Engineer: What is the target, and where does the antibody meet it?

Analyst: It is small ribosomal subunit protein uS8, from the Microgenomates group. The site spans a glutamate-rich helix face, neighbouring strands and nearby loops. All structures and binding effects here are computed predictions, and none is measured.

Engineer: The target sequence is: MITDPIADMLSQIKNAFLVKRATLTIPHSKLKEKIIEVLIEEGYLQNLKLKEEGKKKFLEIYLKYLEDGTPAVTDIKRVSKSSLRRYTSKKMFEIDSSLGISILTTSKGVLSDSKAKKLGVGGEIICRVY

The starting antibody Fv is: VH: EVQLQQSGAELVKPGSSVKISCKTSGDSLKVIRINWVKQSHGKSLEWIGNIIIYFGSTRYNQKFKGKATLTVDKSSSTAYIQLNSLTSEDSAVYYCAREGPPPDLKNYFIIQYWGQGTTLTVSS VL: DIVMTQSPASLSASVGDTVTITCRASEFINNSLTWYQQKQGGSPQLLVYAASNLADAVPSRFSGSGSGTQFSLKINRLQPEDFGTYYCQHKSDYGVAFGGGTKLEIK

In silico complex, binder last:
Amino acid sequence: MITDPIADMLSQIKNAFLVKRATLTIPHSKLKEKIIEVLIEEGYLQNLKLKEEGKKKFLEIYLKYLEDGTPAVTDIKRVSKSSLRRYTSKKMFEIDSSLGISILTTSKGVLSDSKAKKLGVGGEIICRVY
Amino acid sequence: EVQLQQSGAELVKPGSSVKISCKTSGDSLKVIRINWVKQSHGKSLEWIGNIIIYFGSTRYNQKFKGKATLTVDKSSSTAYIQLNSLTSEDSAVYYCAREGPPPDLKNYFIIQYWGQGTTLTVSS
Amino acid sequence: DIVMTQSPASLSASVGDTVTITCRASEFINNSLTWYQQKQGGSPQLLVYAASNLADAVPSRFSGSGSGTQFSLKINRLQPEDFGTYYCQHKSDYGVAFGGGTKLEIK
Repeated sequence: MITDPIADMLSQIKNAFLVKRATLTIPHSKLKEKIIEVLIEEGYLQNLKLKEEGKKKFLEIYLKYLEDGTPAVTDIKRVSKSSLRRYTSKKMFEIDSSLGISILTTSKGVLSDSKAKKLGVGGEIICRVY
Repeated sequence: EVQLQQSGAELVKPGSSVKISCKTSGDSLKVIRINWVKQSHGKSLEWIGNIIIYFGSTRYNQKFKGKATLTVDKSSSTAYIQLNSLTSEDSAVYYCAREGPPPDLKNYFIIQYWGQGTTLTVSS
Repeated sequence: DIVMTQSPASLSASVGDTVTITCRASEFINNSLTWYQQKQGGSPQLLVYAASNLADAVPSRFSGSGSGTQFSLKINRLQPEDFGTYYCQHKSDYGVAFGGGTKLEIK
């Protein structure tokens, strides 16, 4: 039984990079899809393809490597469940973005911290990406 | 099959603007990056910039900043290039080209598919 | 920015000849080099990717080689349909660079 599907996805992505895979295929969910879209937009992943096998849907994630072969992602950390990870729009400037990005759920969708700040919304941190 | 269809040839006067379209279809990749390339007679291919249809994000060759503006219509999967303040040096064939992975290198994205080209003639 | 230097700029050859076109990158690009063929009146078409892999339906008389900064495209036993212009190209996160092109003409 998977109790945190997002943590499972992030672990699978990290493991796929460690073994230098070209792609990773996981069961679909809308939240997973939106997180991957932010990672692609921010330059951490290459692309995404929606696949169907019968009635089941999958995400085929295309991993990104720099020209020297190193992964575009250094680390991804799942932020533990806590009321401390929720940020009002005013508190968004407290998020440290000097090393990487944070991905949040917001009233305007799944966004990076920089995009959430630009749109004037707060939200709940899902993960941090370096 | 990935397909790229460009708008037709344009004959325009100096100082005017033109907008060339590139409509794409044919696969299930979420992120579609469209590159624009200029080819003048007797010159090599010059990269102008690219745009991601889903995100609208752009990257420009510095030489073409101010000359070219890249936009998209996401609902129709169409990319556009607008060329401003036209001179005879802007006369060229303009291509859109789409990135994709070859079959045996799944995460190695190359400029793989090309539109048919749009001839722009700027003359008085 | 990476500059791609391609030579020769033009080349005359007869059907049946073997020719070689070269491309040099201004800095190390590993094997991240693509070759295109453009026939008169047509668009560029993918010929070789990752320096040495032939695209679908490309005849085996074409071969690409090289890595690092120096690359070659070799065409054996030229056929009438091989005449046209050839371009090397490198793509990075910062942009795209093309070689100057090699026009291959029938003698």

Numbering runs sequentially along each chain. What does valine in place of heavy Asn107 do?

Analyst: The predicted effect is neutral. In CDR-H3, the asparagine rests against target Ala22 and hydrogen-bonds to the backbone of target Leu63. Valine makes no lasting contact, so those interactions seem dispensable.

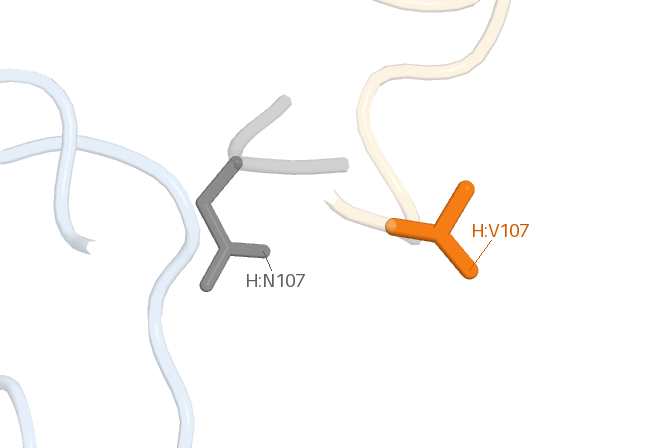
Valine in place of heavy Asn107, with the old binder laid onto the new pose and no target residue near enough to draw; close-ups show old side chains gray, new ones orange and target residues blue. The close-ups each come from a single predicted structure, whose polar contacts are dashed; the text counts only contacts that most of the models share.

Engineer: And lysine in place of heavy Ser28?

Analyst: It is predicted to impair binding greatly. This CDR-H1 serine sits against target Lys49, which the lysine only grazes, and heavy Asn107 loses its backbone bond. A long, positive side chain probably fits poorly beside another lysine.

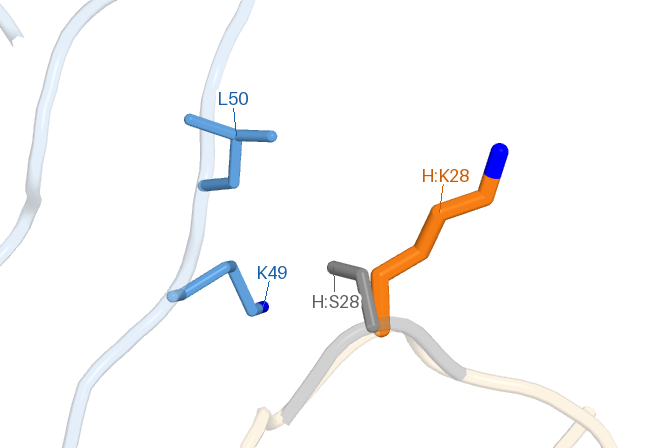
Lysine in place of heavy Ser28, with target Lys49 and Leu50.

Engineer: What about glycine in place of light Asp93?

Analyst: That mutant ranks worse. The CDR-L3 aspartate forms a salt bridge with target Lys64, which glycine cannot replace. The hydrogen bond from light His90 to target Glu67 also disappears. Lost charge pairing or a looser loop could be responsible.

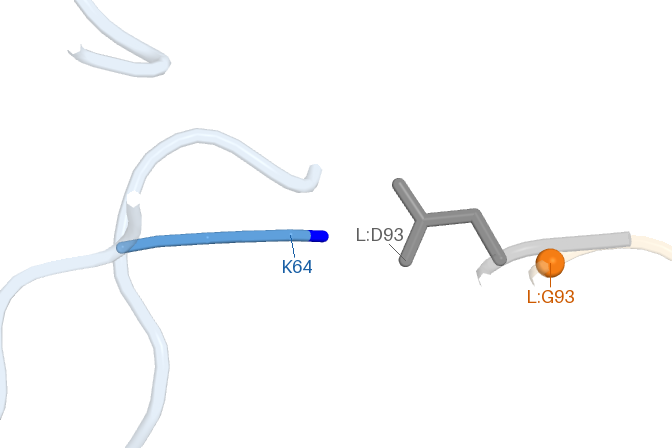
Glycine in place of light Asp93, with target Lys64.

Engineer: How does proline in place of heavy Lys106 fare?

Analyst: It ranks about level with the best design so far, still the starting one. Proline keeps the lysine's contact with target Thr23 and adds Ala22, while heavy Lys30 stops packing against target Glu37. This CDR-H3 position apparently needs no charge.

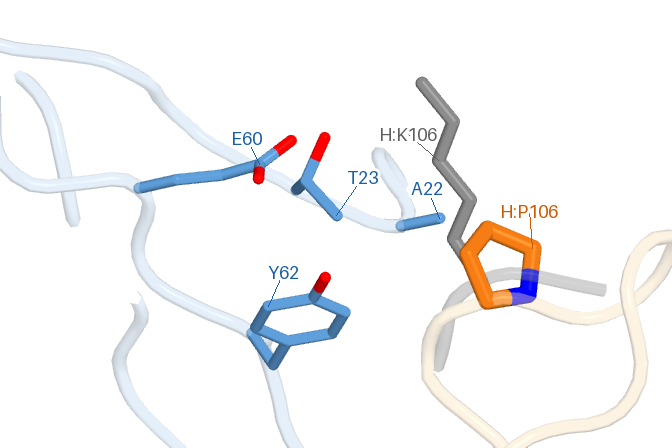
Proline in place of heavy Lys106, with target Ala22, Thr23, Glu60 and Tyr62.

Engineer: Threonine in place of heavy Phe55?

Analyst: The predicted effect is strongly negative. The CDR-H2 ring lies against target Glu37 and Glu41 on the helix, whereas threonine holds no steady contact. Heavy Ser57 gains a hydrogen bond to target Glu41 and light Ser32 meets target Glu67, but heavy Lys30 loses its Glu37 packing and light His90 its bond. The gains seemingly cannot replace the ring's broad surface.

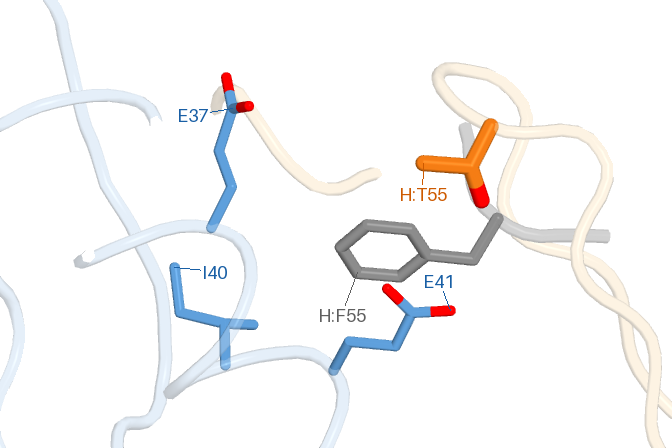
Threonine in place of heavy Phe55, with target Glu37, Ile40 and Glu41.

Engineer: What happens with glutamine in place of heavy Leu29?

Analyst: It is far inferior by the score. The CDR-H1 leucine nestles against Asn47 and Tyr62 on the target's strands. The mutant cannot be placed reliably, so its contacts are unknown, but a polar amide may be a poor substitute for that hydrophobic packing.

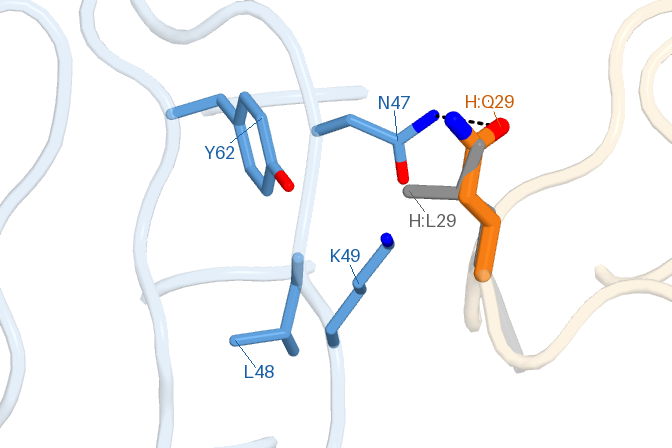
Glutamine in place of heavy Leu29, with target Asn47, Leu48, Lys49 and Tyr62.

Engineer: And aspartate in place of heavy Val31?

Analyst: This ranks much worse. The valine, also in CDR-H1, touches target Ile40 and Asn47, and makes a backbone hydrogen bond to the latter. The mutant's pose is uncertain. Burying a charge beside isoleucine, near an acidic helix, is plausibly costly.

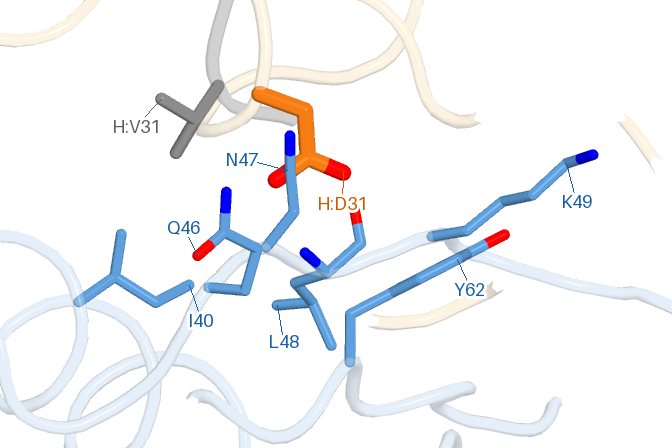
Aspartate in place of heavy Val31, laid onto the earlier design's pose, with target Ile40, Gln46 to Lys49, and Tyr62.

Engineer: What does glutamine in place of heavy Phe109 do?

Analyst: It is predicted to impair binding. The CDR-H3 ring covers target Gln46, Asn47 and Tyr62. Glutamine contacts only Gln46, and its new hydrogen bond there appears to be worth less than the wider aromatic packing.

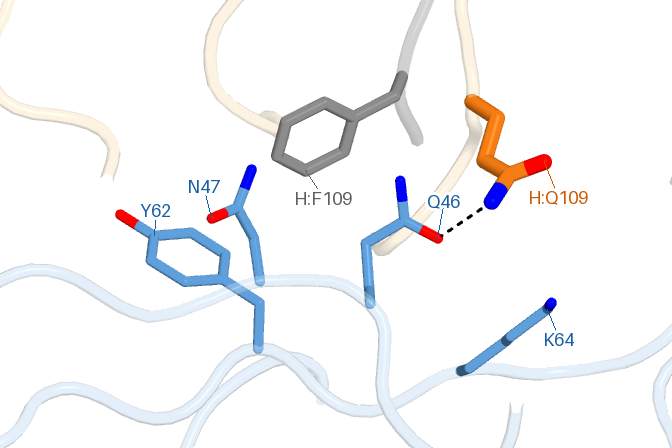
Glutamine in place of heavy Phe109, with target Gln46, Asn47, Tyr62 and Lys64.

Engineer: How about leucine in place of light Asp93?

Analyst: The predicted effect is negative. Leucine finds no stable partner, and the salt bridge to target Lys64 goes. Heavy Lys30 gains a backbone hydrogen bond to target Asn47, but heavy Asn107 and light His90 lose their bonds. Since glycine and leucine both fall short, the missing charge is a likelier cause than size.

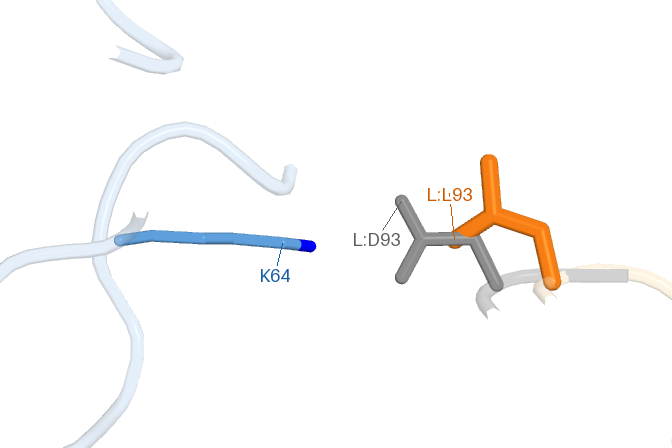
Leucine in place of light Asp93, with target Lys64.

Engineer: Lysine in place of heavy Phe55?

Analyst: That mutant ranks far worse. Lysine lies against target Glu41 and forms a salt bridge with it, but gives up the ring's Glu37 contact and approaches the like-charged target Lys115. Heavy Tyr54 also loses its hydrogen bond to target Glu37. Lost packing, perhaps compounded by repulsion, seems to outweigh the charge pair.

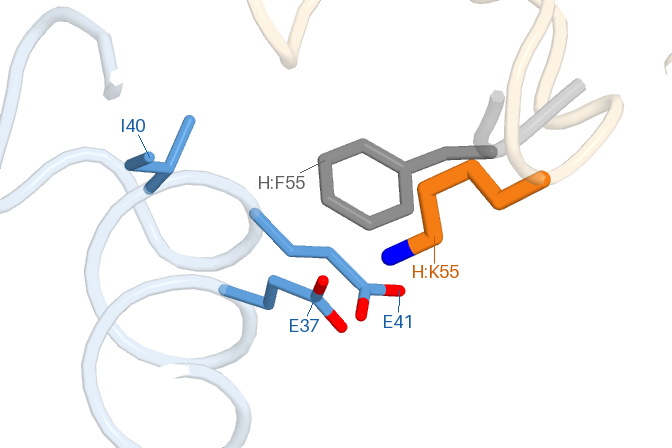
Lysine in place of heavy Phe55, with target Glu37, Ile40 and Glu41.

Engineer: And asparagine in place of heavy Phe55?

Analyst: It is inferior by the score, though less severely than threonine or lysine. Asparagine merely brushes target Glu41. Heavy Tyr54 and Asn107 lose their hydrogen bonds, while heavy Lys106 picks up target Tyr62. Losing the ring could explain all three results, but the contacts do not show why this one is milder.

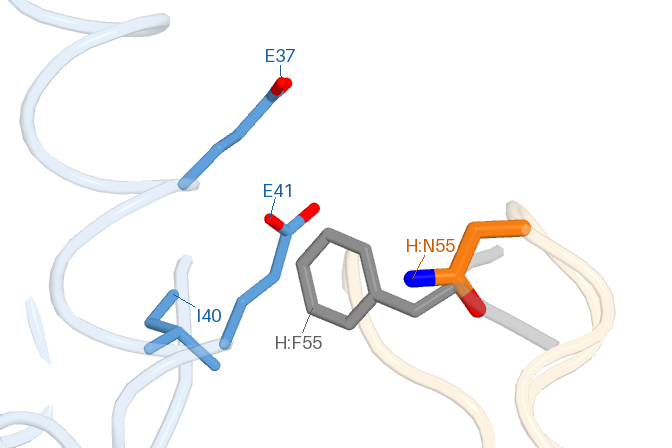
Asparagine in place of heavy Phe55, with target Glu37, Ile40 and Glu41.

Engineer: What comes of threonine in place of light Ser92?

Analyst: Predicted binding is essentially unchanged. Either side chain at this CDR-L3 position only skims target Glu67, so the extra methyl group probably has little to act on.

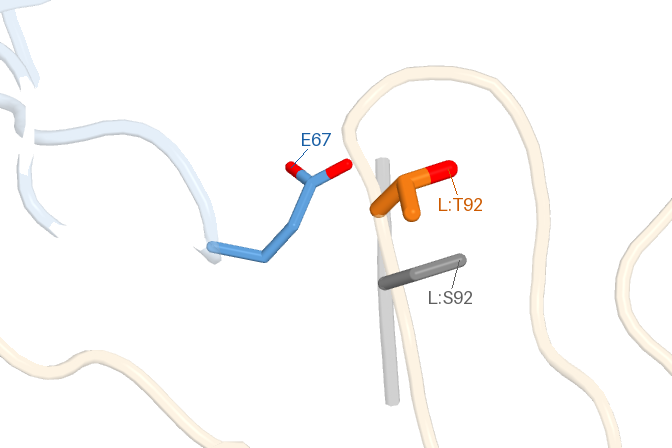
Threonine in place of light Ser92, with target Glu67.

Engineer: How does glutamate in place of heavy Val31 compare?

Analyst: It is predicted to impair binding severely, so the starting sequence remains the best design so far. As with aspartate, no trustworthy pose emerges. Extra length does not help, suggesting that negative charge is unwelcome where valine meets target Ile40 and Asn47.

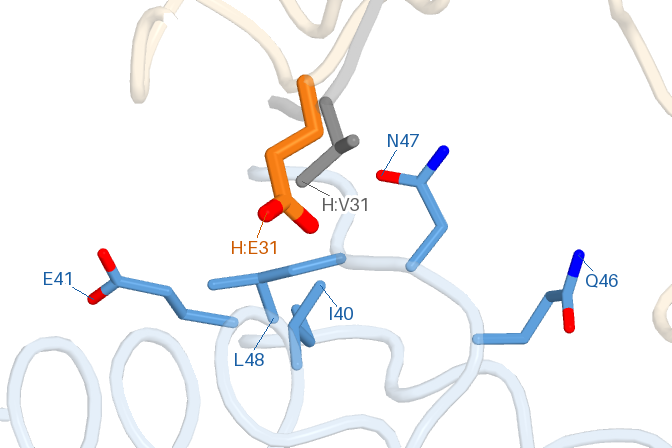
Glutamate in place of heavy Val31, laid onto the earlier design's pose, with target Ile40, Glu41, Gln46, Asn47 and Leu48.

Engineer: And phenylalanine in place of heavy Val31?

Analyst: The predicted effect is positive, and this becomes the best design so far. Phenylalanine keeps valine's contacts, including the backbone bond, and also reaches target Glu37 and Leu48. Heavy Lys30 loses its Glu37 packing and heavy Asn107 its backbone bond. A larger nonpolar side chain likely fills the space between helix and strand more fully, without the cost of an acid.

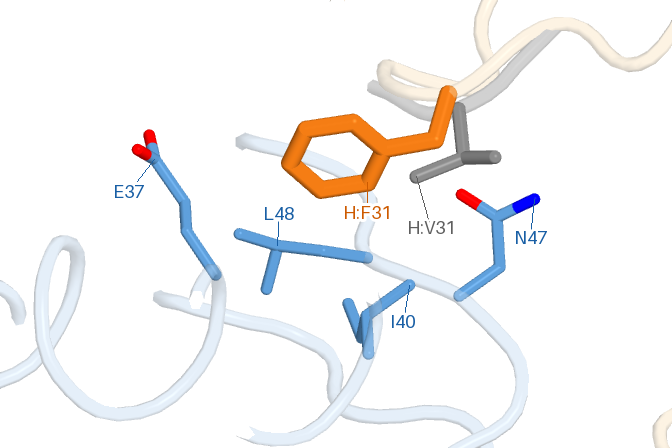
Phenylalanine in place of heavy Val31, with target Glu37, Ile40, Asn47 and Leu48.

Engineer: With that mutation kept, what about tyrosine in place of light Asn30?

Analyst: It is predicted to improve binding further and is also kept. The CDR-L1 asparagine hardly reaches target Glu67, whereas tyrosine lies against both Glu67 and Asp68. The ring probably turns a marginal touch into useful packing on that loop.

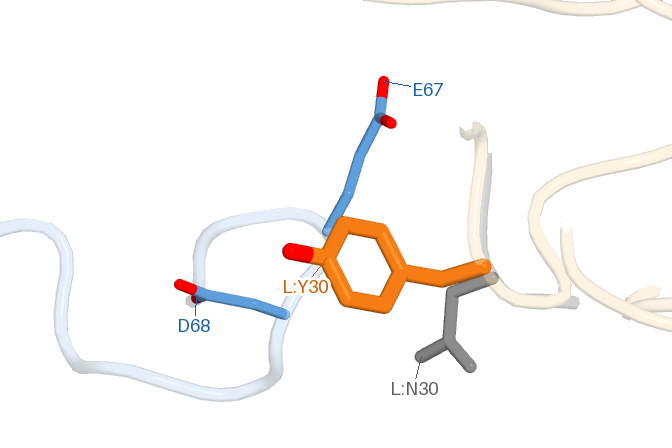
Tyrosine in place of light Asn30, with target Glu67 and Asp68.

Engineer: Which design is best overall?

Analyst: The one combining heavy Phe31 and light Tyr30. It ranks far better than the start, with a confidently predicted interface. Its sequence is: VH: EVQLQQSGAELVKPGSSVKISCKTSGDSLKFIRINWVKQSHGKSLEWIGNIIIYFGSTRYNQKFKGKATLTVDKSSSTAYIQLNSLTSEDSAVYYCAREGPPPDLKNYFIIQYWGQGTTLTVSS VL: DIVMTQSPASLSASVGDTVTITCRASEFIYNSLTWYQQKQGGSPQLLVYAASNLADAVPSRFSGSGSGTQFSLKINRLQPEDFGTYYCQHKSDYGVAFGGGTKLEIK

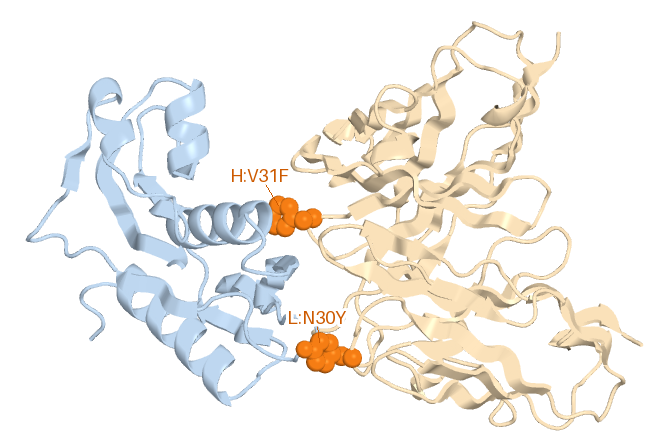
The whole final complex, with the target pale blue, the binder pale orange and side chains that differ from the start as orange spheres.

Engineer: So what does this target want from a binder?

Analyst: The predictions favor broad, uncharged packing: phenylalanine at heavy 31 between helix and strand, phenylalanine at heavy 55 on target Glu41, heavy Leu29 and Phe109 against target Asn47 and Tyr62, and tyrosine at light 30 on the acidic loop. They also favor small heavy Ser28, which now hydrogen-bonds to target Lys49, and acidic light Asp93 opposite target Lys64.

Heavy Lys30 pairs with target Glu33 and Glu37, heavy Tyr54 bonds to target Glu37, and light His90 bonds to target Glu67, though no mutant tests these directly. Heavy 106, heavy 107 and light 92 tolerate the substitutions tried.

The predictions argue against acids at heavy 31, lysine at heavy 28, and removing the charge at light 93. They also disfavor trading the hydrophobic side chains at heavy 29, 55 or 109 for polar ones, even when a new hydrogen bond or salt bridge forms.